# Shaping a minibinder for a bacterial DNA repair methyltransferase

A tryptophan on a helix was the most distinctive residue of this site, which also took in a strand surface bearing phenylalanines and a tyrosine, and a highly charged loop. The target was a bacterial methylated-DNA--protein-cysteine methyltransferase, and the binder had 93 residues. All structures were computed, and the effect of each edit was inferred from the predicted interface rather than measured.

Target sequence: MLNSKNQYKNICQFSYIDTPIGNMLAIFSQGKLCLLEFLERKMLETELNQVIADKKCQFEFINTEANPPAQILQTQLDEYFAGKRTEFDMPLDTVGTQFQREVWQTLQTIEYGKTISYQDEAKQMGKPTAMRAVANANGKNKISIIIPCHRVIRKSGDIGGYGGGVWRKRYLLELEHNIT

Starting binder: MRRRRPLPGLSASDFDPASRVRRARLDNAIDAAGRPLRIEIDLYRLPPPPGGPPDERRYVAVVTETDPDGQPASLVYPIAPSAREAIEELEAQ

Predicted starting complex, target first:
């Protein structure tokens, strides 16, 4: 019996993305970004398998320079890290549960250079008693930077966790604070 | 801001297998001709350089692409040259 993943007919494109804080994988389905993750992400293989199952796809490698959505993404990230871009214009196709997608939609309302607490995030969703579940969904964000889970910190002001490492979260917050 | 580029002249064979702390695989990968690609992403923790600070640790990610003919090609990416927070995060996972 052949591997069912090898029988999938849909094609998702993947490209490497380079940033000052690390190298990343980007996955696109029909031109929409599904995954943008650092290479050393602990749950990377799990997240990749979730994309495969959701899209029923194989991953075709395409160099960034030959993949127009990846070129656009690389340009926007270059501008962001240079302090010249505060918002991204990237079509997204998130892969997750309905609750996770609601959390990630809420994250996208947090303005560049601003932060909210995990409690505020849960409150904004109308689920003030679900702070732990909201924080867990933040950590399952597959589209790093673009969906700004780094903009959520503890009410104490403590930076909290980050799936890409706290040093990256600190970097992103400092970058965004220096402009605002 | 300068992008981090792969380190030239290095491959997976330059790293001690005992220093590998994680491996992820891209299942269902194909090349432009539709041929199967095996892609493995390995995280290695390197010892501090000789004469360097004793607590300094380095991580590299090694991306190895193996085509159907079995010839591997690797790219080596620095993760965090000396960031203690990055080390603590990786070890806490």
């Amino acid at each position: 019996m052949l591997n069912s993943k090898n029988q999938y007919k849909n094609i998702c494109q993947f490209s490497y993305i380079d940033t000052p804080i690390g190298n990343m994988l980007a996955i696109f389905s029909q031109g929409k970004l599904c995954l943008l993750e650092f290479l050393e992400r602990k749950m990377l293989e799990t997240e990749l398998n979730q994309v495969i199952a959701d899209k029923k796809c194989q991953f075709e490698f395409i160099n960034t320079e030959a993949n127009p959505p990846a070129q656009i993404l690389q340009t926007q990230l270059d501008e962001y890290f240079a302090g010249k871009r505060t918002e991204f214009d990237m079509p997204l196709d998130t892969v997750g549960t309905q609750f996770q997608r609601e959390v990630w939609q809420t994250l996208q309302t947090i303005e560049y250079g601003k932060t909210i607490s995990y409690q505020d995030e849960a409150k904004q969703m109308g689920k003030p008693t679900a702070m732990r579940a909201v924080a867990n969904a933040n950590g399952k964000n597959k589209i790093s930077i673009i969906i700004p889970c780094h903009r959520v910190i503890r009410k104490s002001g403590d930076i909290g966790g980050y799936g890409g490492g706290v040093w990256r979260k600190r970097y992103l917050l400092e970058l965004e604070h220096n402009i605002t | 801001m300068r992008r981090r580029r792969p380190l030239p002249g290095l491959s997976a064979s330059d790293f001690d297998p005992a220093s590998r702390v994680r491996r992820a695989r891209l299942d269902n990968a194909i090349d432009a001709a539709g041929r199967p690609l095996r892609i493995e992403i390995d995280l290695y923790r390197l010892p501090p350089p000789p004469g360097g600070p004793p607590d300094e640790r380095r991580y590299v990610a090694v991306v190895t692409e193996t085509d159907p003919d079995g010839q591997p090609a690797s790219l080596v990416y620095p993760i965090a040259p000396s960031a203690r927070e990055a080390i603590e995060e990786l070890e806490a996972q």

Each round edited the baseline, meaning the best design so far.

## Round 1: I79V

The binder's loop residue Ile79 rested against the target's Glu40. With I79V, the target was predicted to be held about equally tightly, and the baseline stayed. Valine kept the contact, suggesting that isoleucine's extra carbon added little.

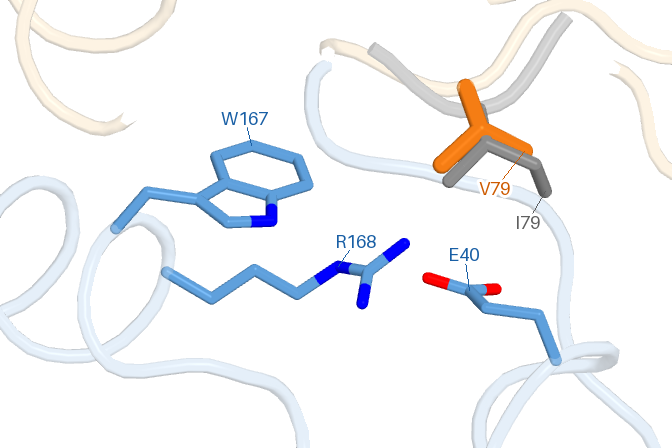
I79V near the target's Glu40, Trp167 and Arg168, with the old side chain gray, the new one orange and target residues blue. These views use one predicted model apiece and draw its polar contacts as dashes; the text follows the consensus of the predictions, so the two can differ.

## Round 2: Q93P

Gln93, the binder's last residue, had no lasting contact with the target. The Q93P variant's predicted engagement remained steady, and it was not kept. Proline made no lasting contact either, so stiffening this tail probably mattered little.

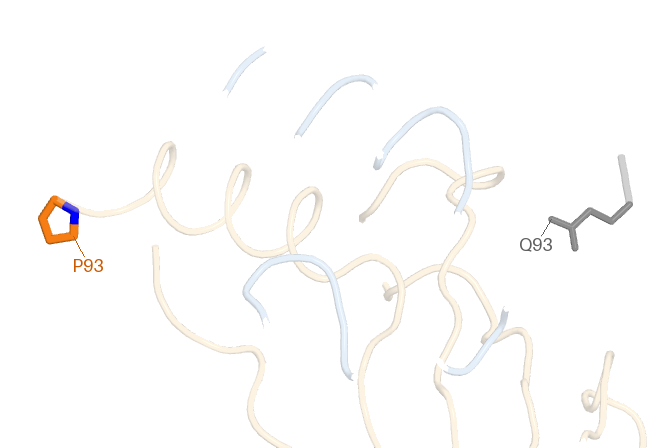
Q93P, with no target residue close enough to draw.

## Round 3: R22M

Arg22, on the binder's first strand, hydrogen-bonded to the backbone of the target's Glu40 and lay against Lys42. When R22M was applied, predicted binding went down, and arginine stayed. Methionine still met both residues but could not donate a side-chain hydrogen bond. Packing alone apparently did not satisfy this polar loop.

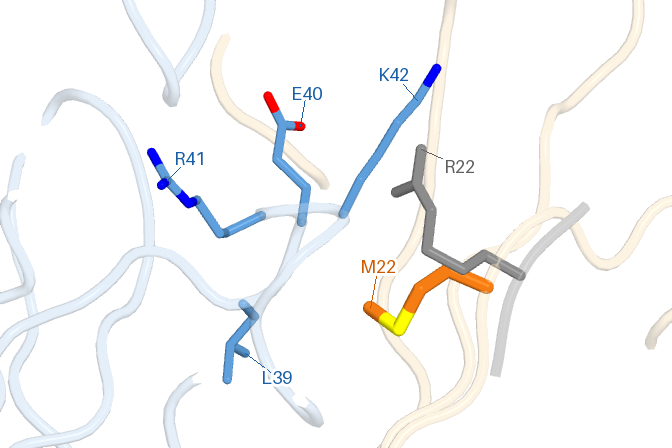
R22M beside the target's Leu39, Glu40, Arg41 and Lys42.

## Round 4: N28R

The binder's loop residue Asn28 touched the target's Lys5, Ile52 and Gln58, and paired backbone to backbone with Phe59. In the prediction, N28R performed like the baseline and was set aside. Arginine kept those contacts, reached the target's Tyr8 and hydrogen-bonded to the Lys5 backbone. The backbone pairing, available to either residue, may have mattered more than these additions.

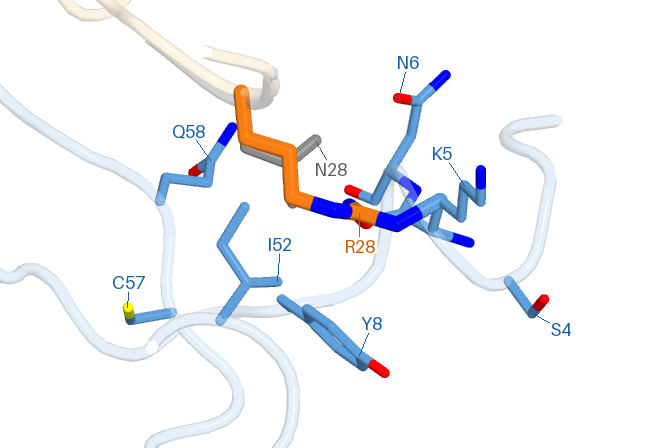
N28R among target residues including Lys5, Tyr8, Ile52 and Gln58.

## Round 5: E85W

Glu85, on the binder's helix, made no steady target contact. With E85W, the computed grip on the target was about the same, so the baseline stood. Tryptophan found no partner either, and its large ring presumably had nothing to bury itself against.

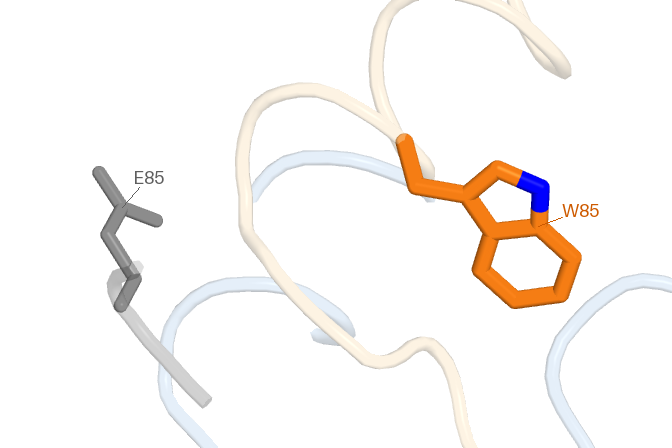
E85W, with no target residue within drawing range.

## Round 6: I39V and I79P

Ile39, on the binder's second strand, leaned on the target's Phe14, while binder Ile79 met Glu40. The double variant's predicted engagement intensified, and it became the baseline.

Val39 only grazed the target's Phe14 and Tyr16, and Pro79 had no steady contact. Elsewhere, binder Arg22 switched its hydrogen bonding from the Glu40 backbone to that of Leu39 and Arg41, and binder Ile41 gained the target's Leu44, although hydrogen bonds from binder Arg4 and Ile30 were lost. A smaller side chain and a stiffer loop may have let the binder settle differently, but neither edit could be credited alone.

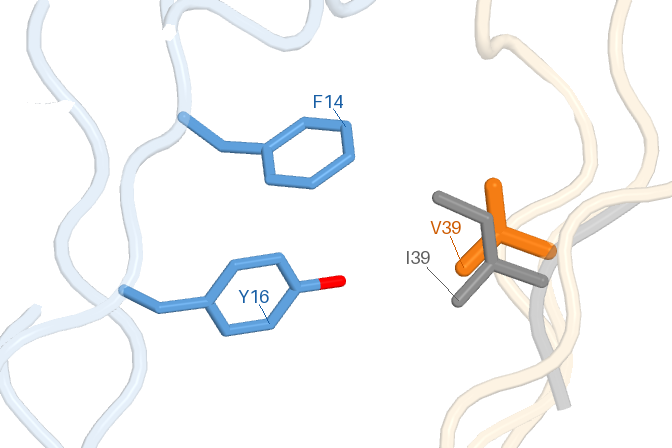
I39V beside the target's Phe14 and Tyr16.

## Round 7: R22L and A24H

Binder Arg22 now bonded to the backbone of the target's Leu39 and Arg41, while Ala24, on the same strand, sat against Leu44 and Glu45. With R22L and A24H applied, predicted binding fell sharply, and both were dropped. The variant could not be placed reliably on the target. Leucine could not make arginine's hydrogen bonds, and histidine may have crowded alanine's space, but the two effects were not separated.

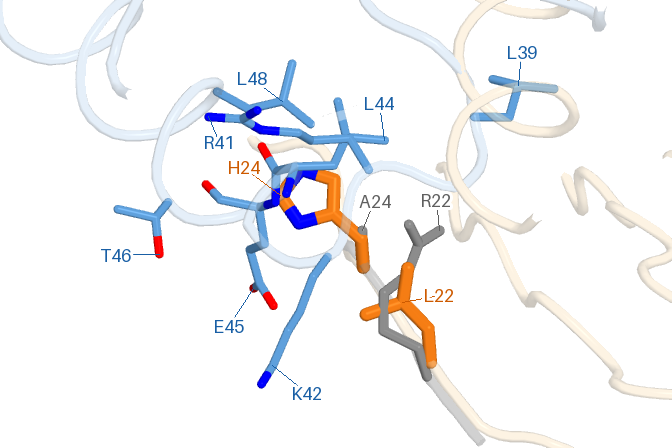
R22L and A24H laid onto the earlier pose, near target residues including Leu39, Arg41, Lys42, Leu44 and Glu45.

## Round 8: R2E and P78N

Two binder loop residues changed: Arg2, which brushed the target's Thr19 and Pro20, and Pro78, which brushed Asn23. The variant underperformed the baseline in the prediction and was discarded. Glu2 had no steady contact, Asn78 still skimmed Asn23, and binder Arg22 returned to the Glu40 backbone. These small shifts did not clearly explain the loss; the charge reversal or a looser loop could have contributed.

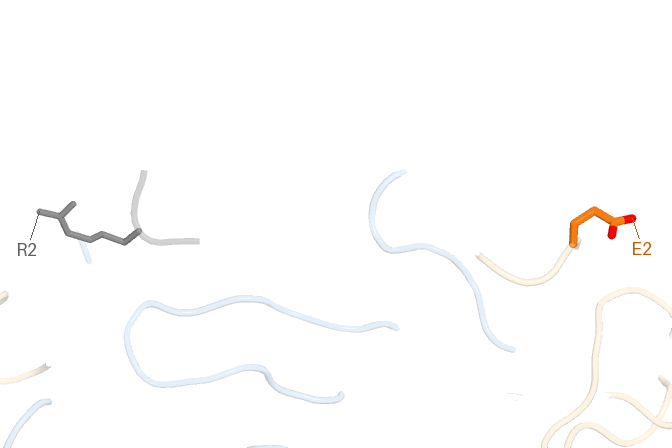
R2E, with no target residue near enough to show.

## Round 9: D31E and E91M

The binder's loop residue Asp31 lightly touched the target's Glu60, and its helix residue Glu91 lay near the like-charged Glu174. With D31E and E91M, the target was predicted to be held far more weakly, and neither edit was kept. No trustworthy binding arrangement emerged. Removing a charge repulsion might have been expected to help, and the earlier contacts explained neither the loss nor which edit caused it.

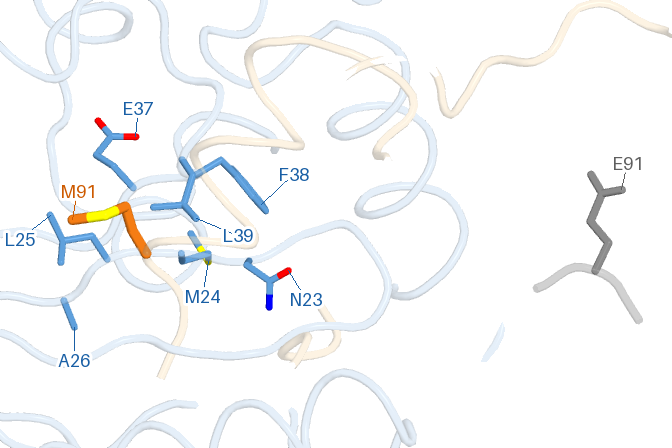
E91M laid onto the earlier pose, with target residues including Asn23, Leu25, Glu37 and Leu39.

## Round 10: R25E and E65Q

Arg25, on the binder's first strand, grazed the target's Glu45 and Leu48; Glu65, on the third, grazed Tyr16 and Phe61. Predicted engagement remained steady with R25E and E65Q, leaving the baseline unchanged. Gln65 hydrogen-bonded to Tyr16 and lay against Phe61. Glu25 made a backbone hydrogen bond to Glu45 but also brought a like charge close to it. Gain and penalty may have cancelled, or both may have been small.

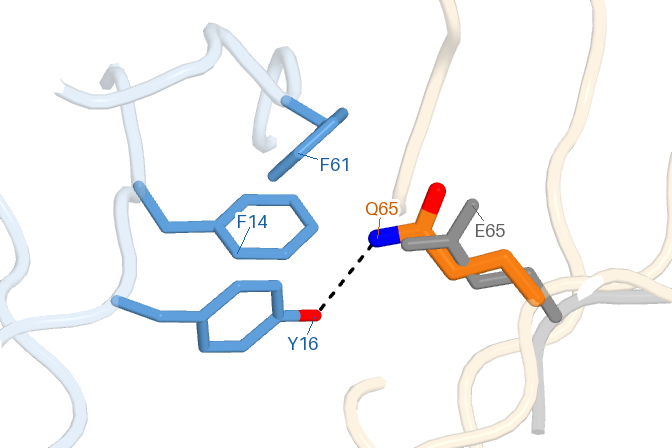
E65Q beside the target's Phe14, Tyr16 and Phe61.

## Round 11: R22W

Binder Arg22 still bonded to the backbone of the target's Leu39 and Arg41 and rested on Lys42. When R22W was applied, predicted binding went far down, so arginine remained. The model offered no dependable placement for the variant. Together with the methionine and leucine variants, this suggested that the loop suited a long, flexible donor of several hydrogen bonds, which a rigid indole ring could not imitate.

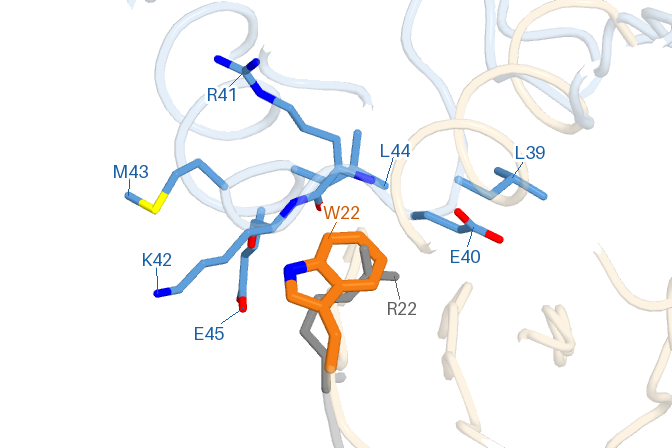
R22W laid onto the earlier pose, along the target's Leu39 through Glu45.

## Round 12: R3Q

Arg3, near the binder's N-terminus, formed a salt bridge with the target's Asp78 and touched Asp18 and Gln74. R3Q was predicted to perform like the baseline and was not adopted. Glutamine kept only a faint contact with Asp18. The salt bridge therefore seemed dispensable, as ion pairs often are when water competes for the charges.

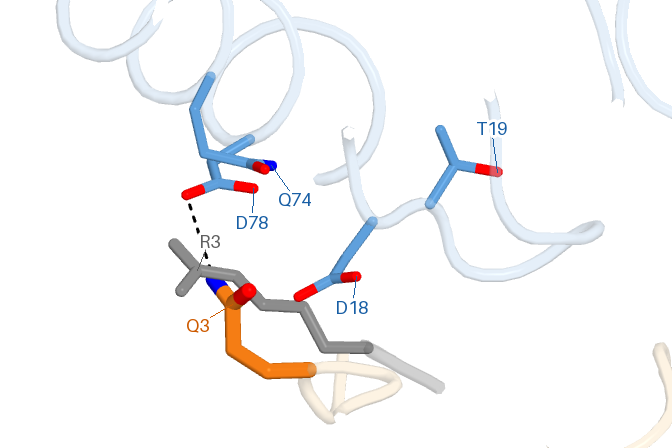
R3Q near the target's Asp18, Thr19, Gln74 and Asp78.

## Round 13: L26K

Leu26, on the binder's first strand, nestled against the target's Phe14, Leu48 and Phe59. With L26K, the predicted hold on the target was far weaker, and leucine stayed. The binder docked differently, leaving Lys26 without a steady contact. Burying a charged amine among these hydrophobic side chains was probably too costly.

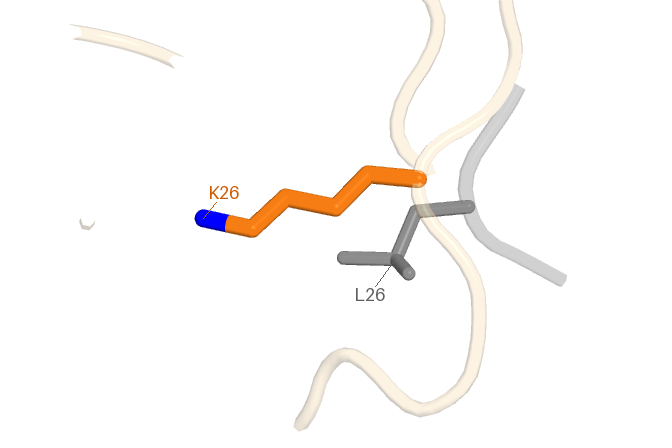
L26K, with the old binder laid onto the new pose and no target residue close enough to draw.

## Round 14: E65H

Binder Glu65 made only glancing contact with the target's Tyr16 and Phe61. The E65H variant's predicted engagement intensified, and it became the baseline. Histidine packed against the target's Phe14, Tyr16 and Phe61 and hydrogen-bonded to Tyr16. Glutamine had also made that bond, without a net gain when paired with R25E, so the likely advantage was a flat ring fitting among all three aromatics.

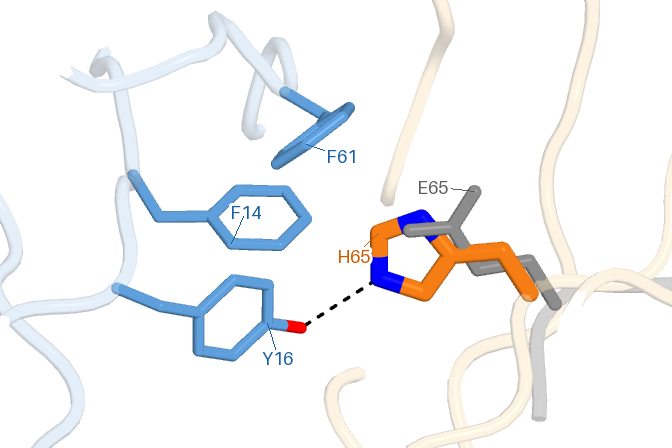
E65H among the target's Phe14, Tyr16 and Phe61.

## Round 15: A24S and A61T

Binder Ala24 sat against the target's Leu44 and Glu45, and Ala61, on the third strand, against Leu39. With A24S and A61T applied, predicted binding stayed about flat, and the baseline was retained. Ser24 touched its neighbours more lightly, Thr61 kept Leu39, and binder Arg22 moved back to the Glu40 backbone. Small polar side chains seemed tolerated here, without evident benefit.

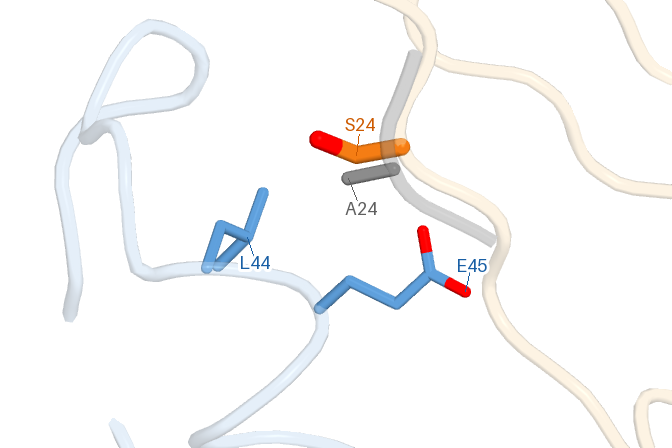
A24S beside the target's Leu44 and Glu45.

## What this target wants from a binder

The best design carried I39V, I79P and E65H, and was predicted to bind far better than the start, with a confidently modelled interface.

Final binder: MRRRRPLPGLSASDFDPASRVRRARLDNAIDAAGRPLRVEIDLYRLPPPPGGPPDERRYVAVVTHTDPDGQPASLVYPPAPSAREAIEELEAQ

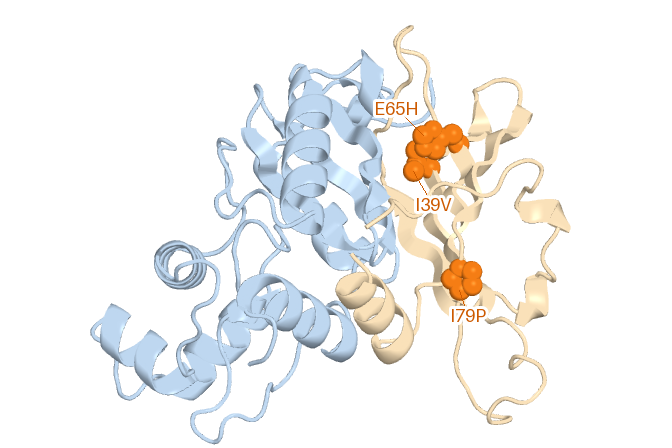
The final complex, with the target pale blue, the binder pale orange and side chains that differ from the start as orange spheres.

The predictions favored three side chains most clearly. Binder position 22 called for arginine, donating hydrogen bonds to the backbone of the target's Leu39 to Arg41 loop. Position 26 suited a hydrophobic residue such as leucine against the target's Phe14, Leu48, Ile52 and Phe59. Position 65 did best with histidine among the target's Phe14, Tyr16 and Phe61. Binder Val39 and Pro79 were favored as a pair.

In the model, binder Asn28 and Ile30 also paired with the backbone of the target's Phe59 and Phe61, while binder Ala80, Pro81, Ala83 and Ala86 lay against the target's Trp167. That tryptophan patch was never edited directly, so its preferences remained open.

The predictions argued against hydrophobic replacements for binder Arg22 and against lysine at position 26. They also disfavored R22L with A24H, R2E with P78N, and D31E with E91M, each judged only as a pair. The replacements tried at binder positions 3, 28, 85 and 93 made little predicted difference.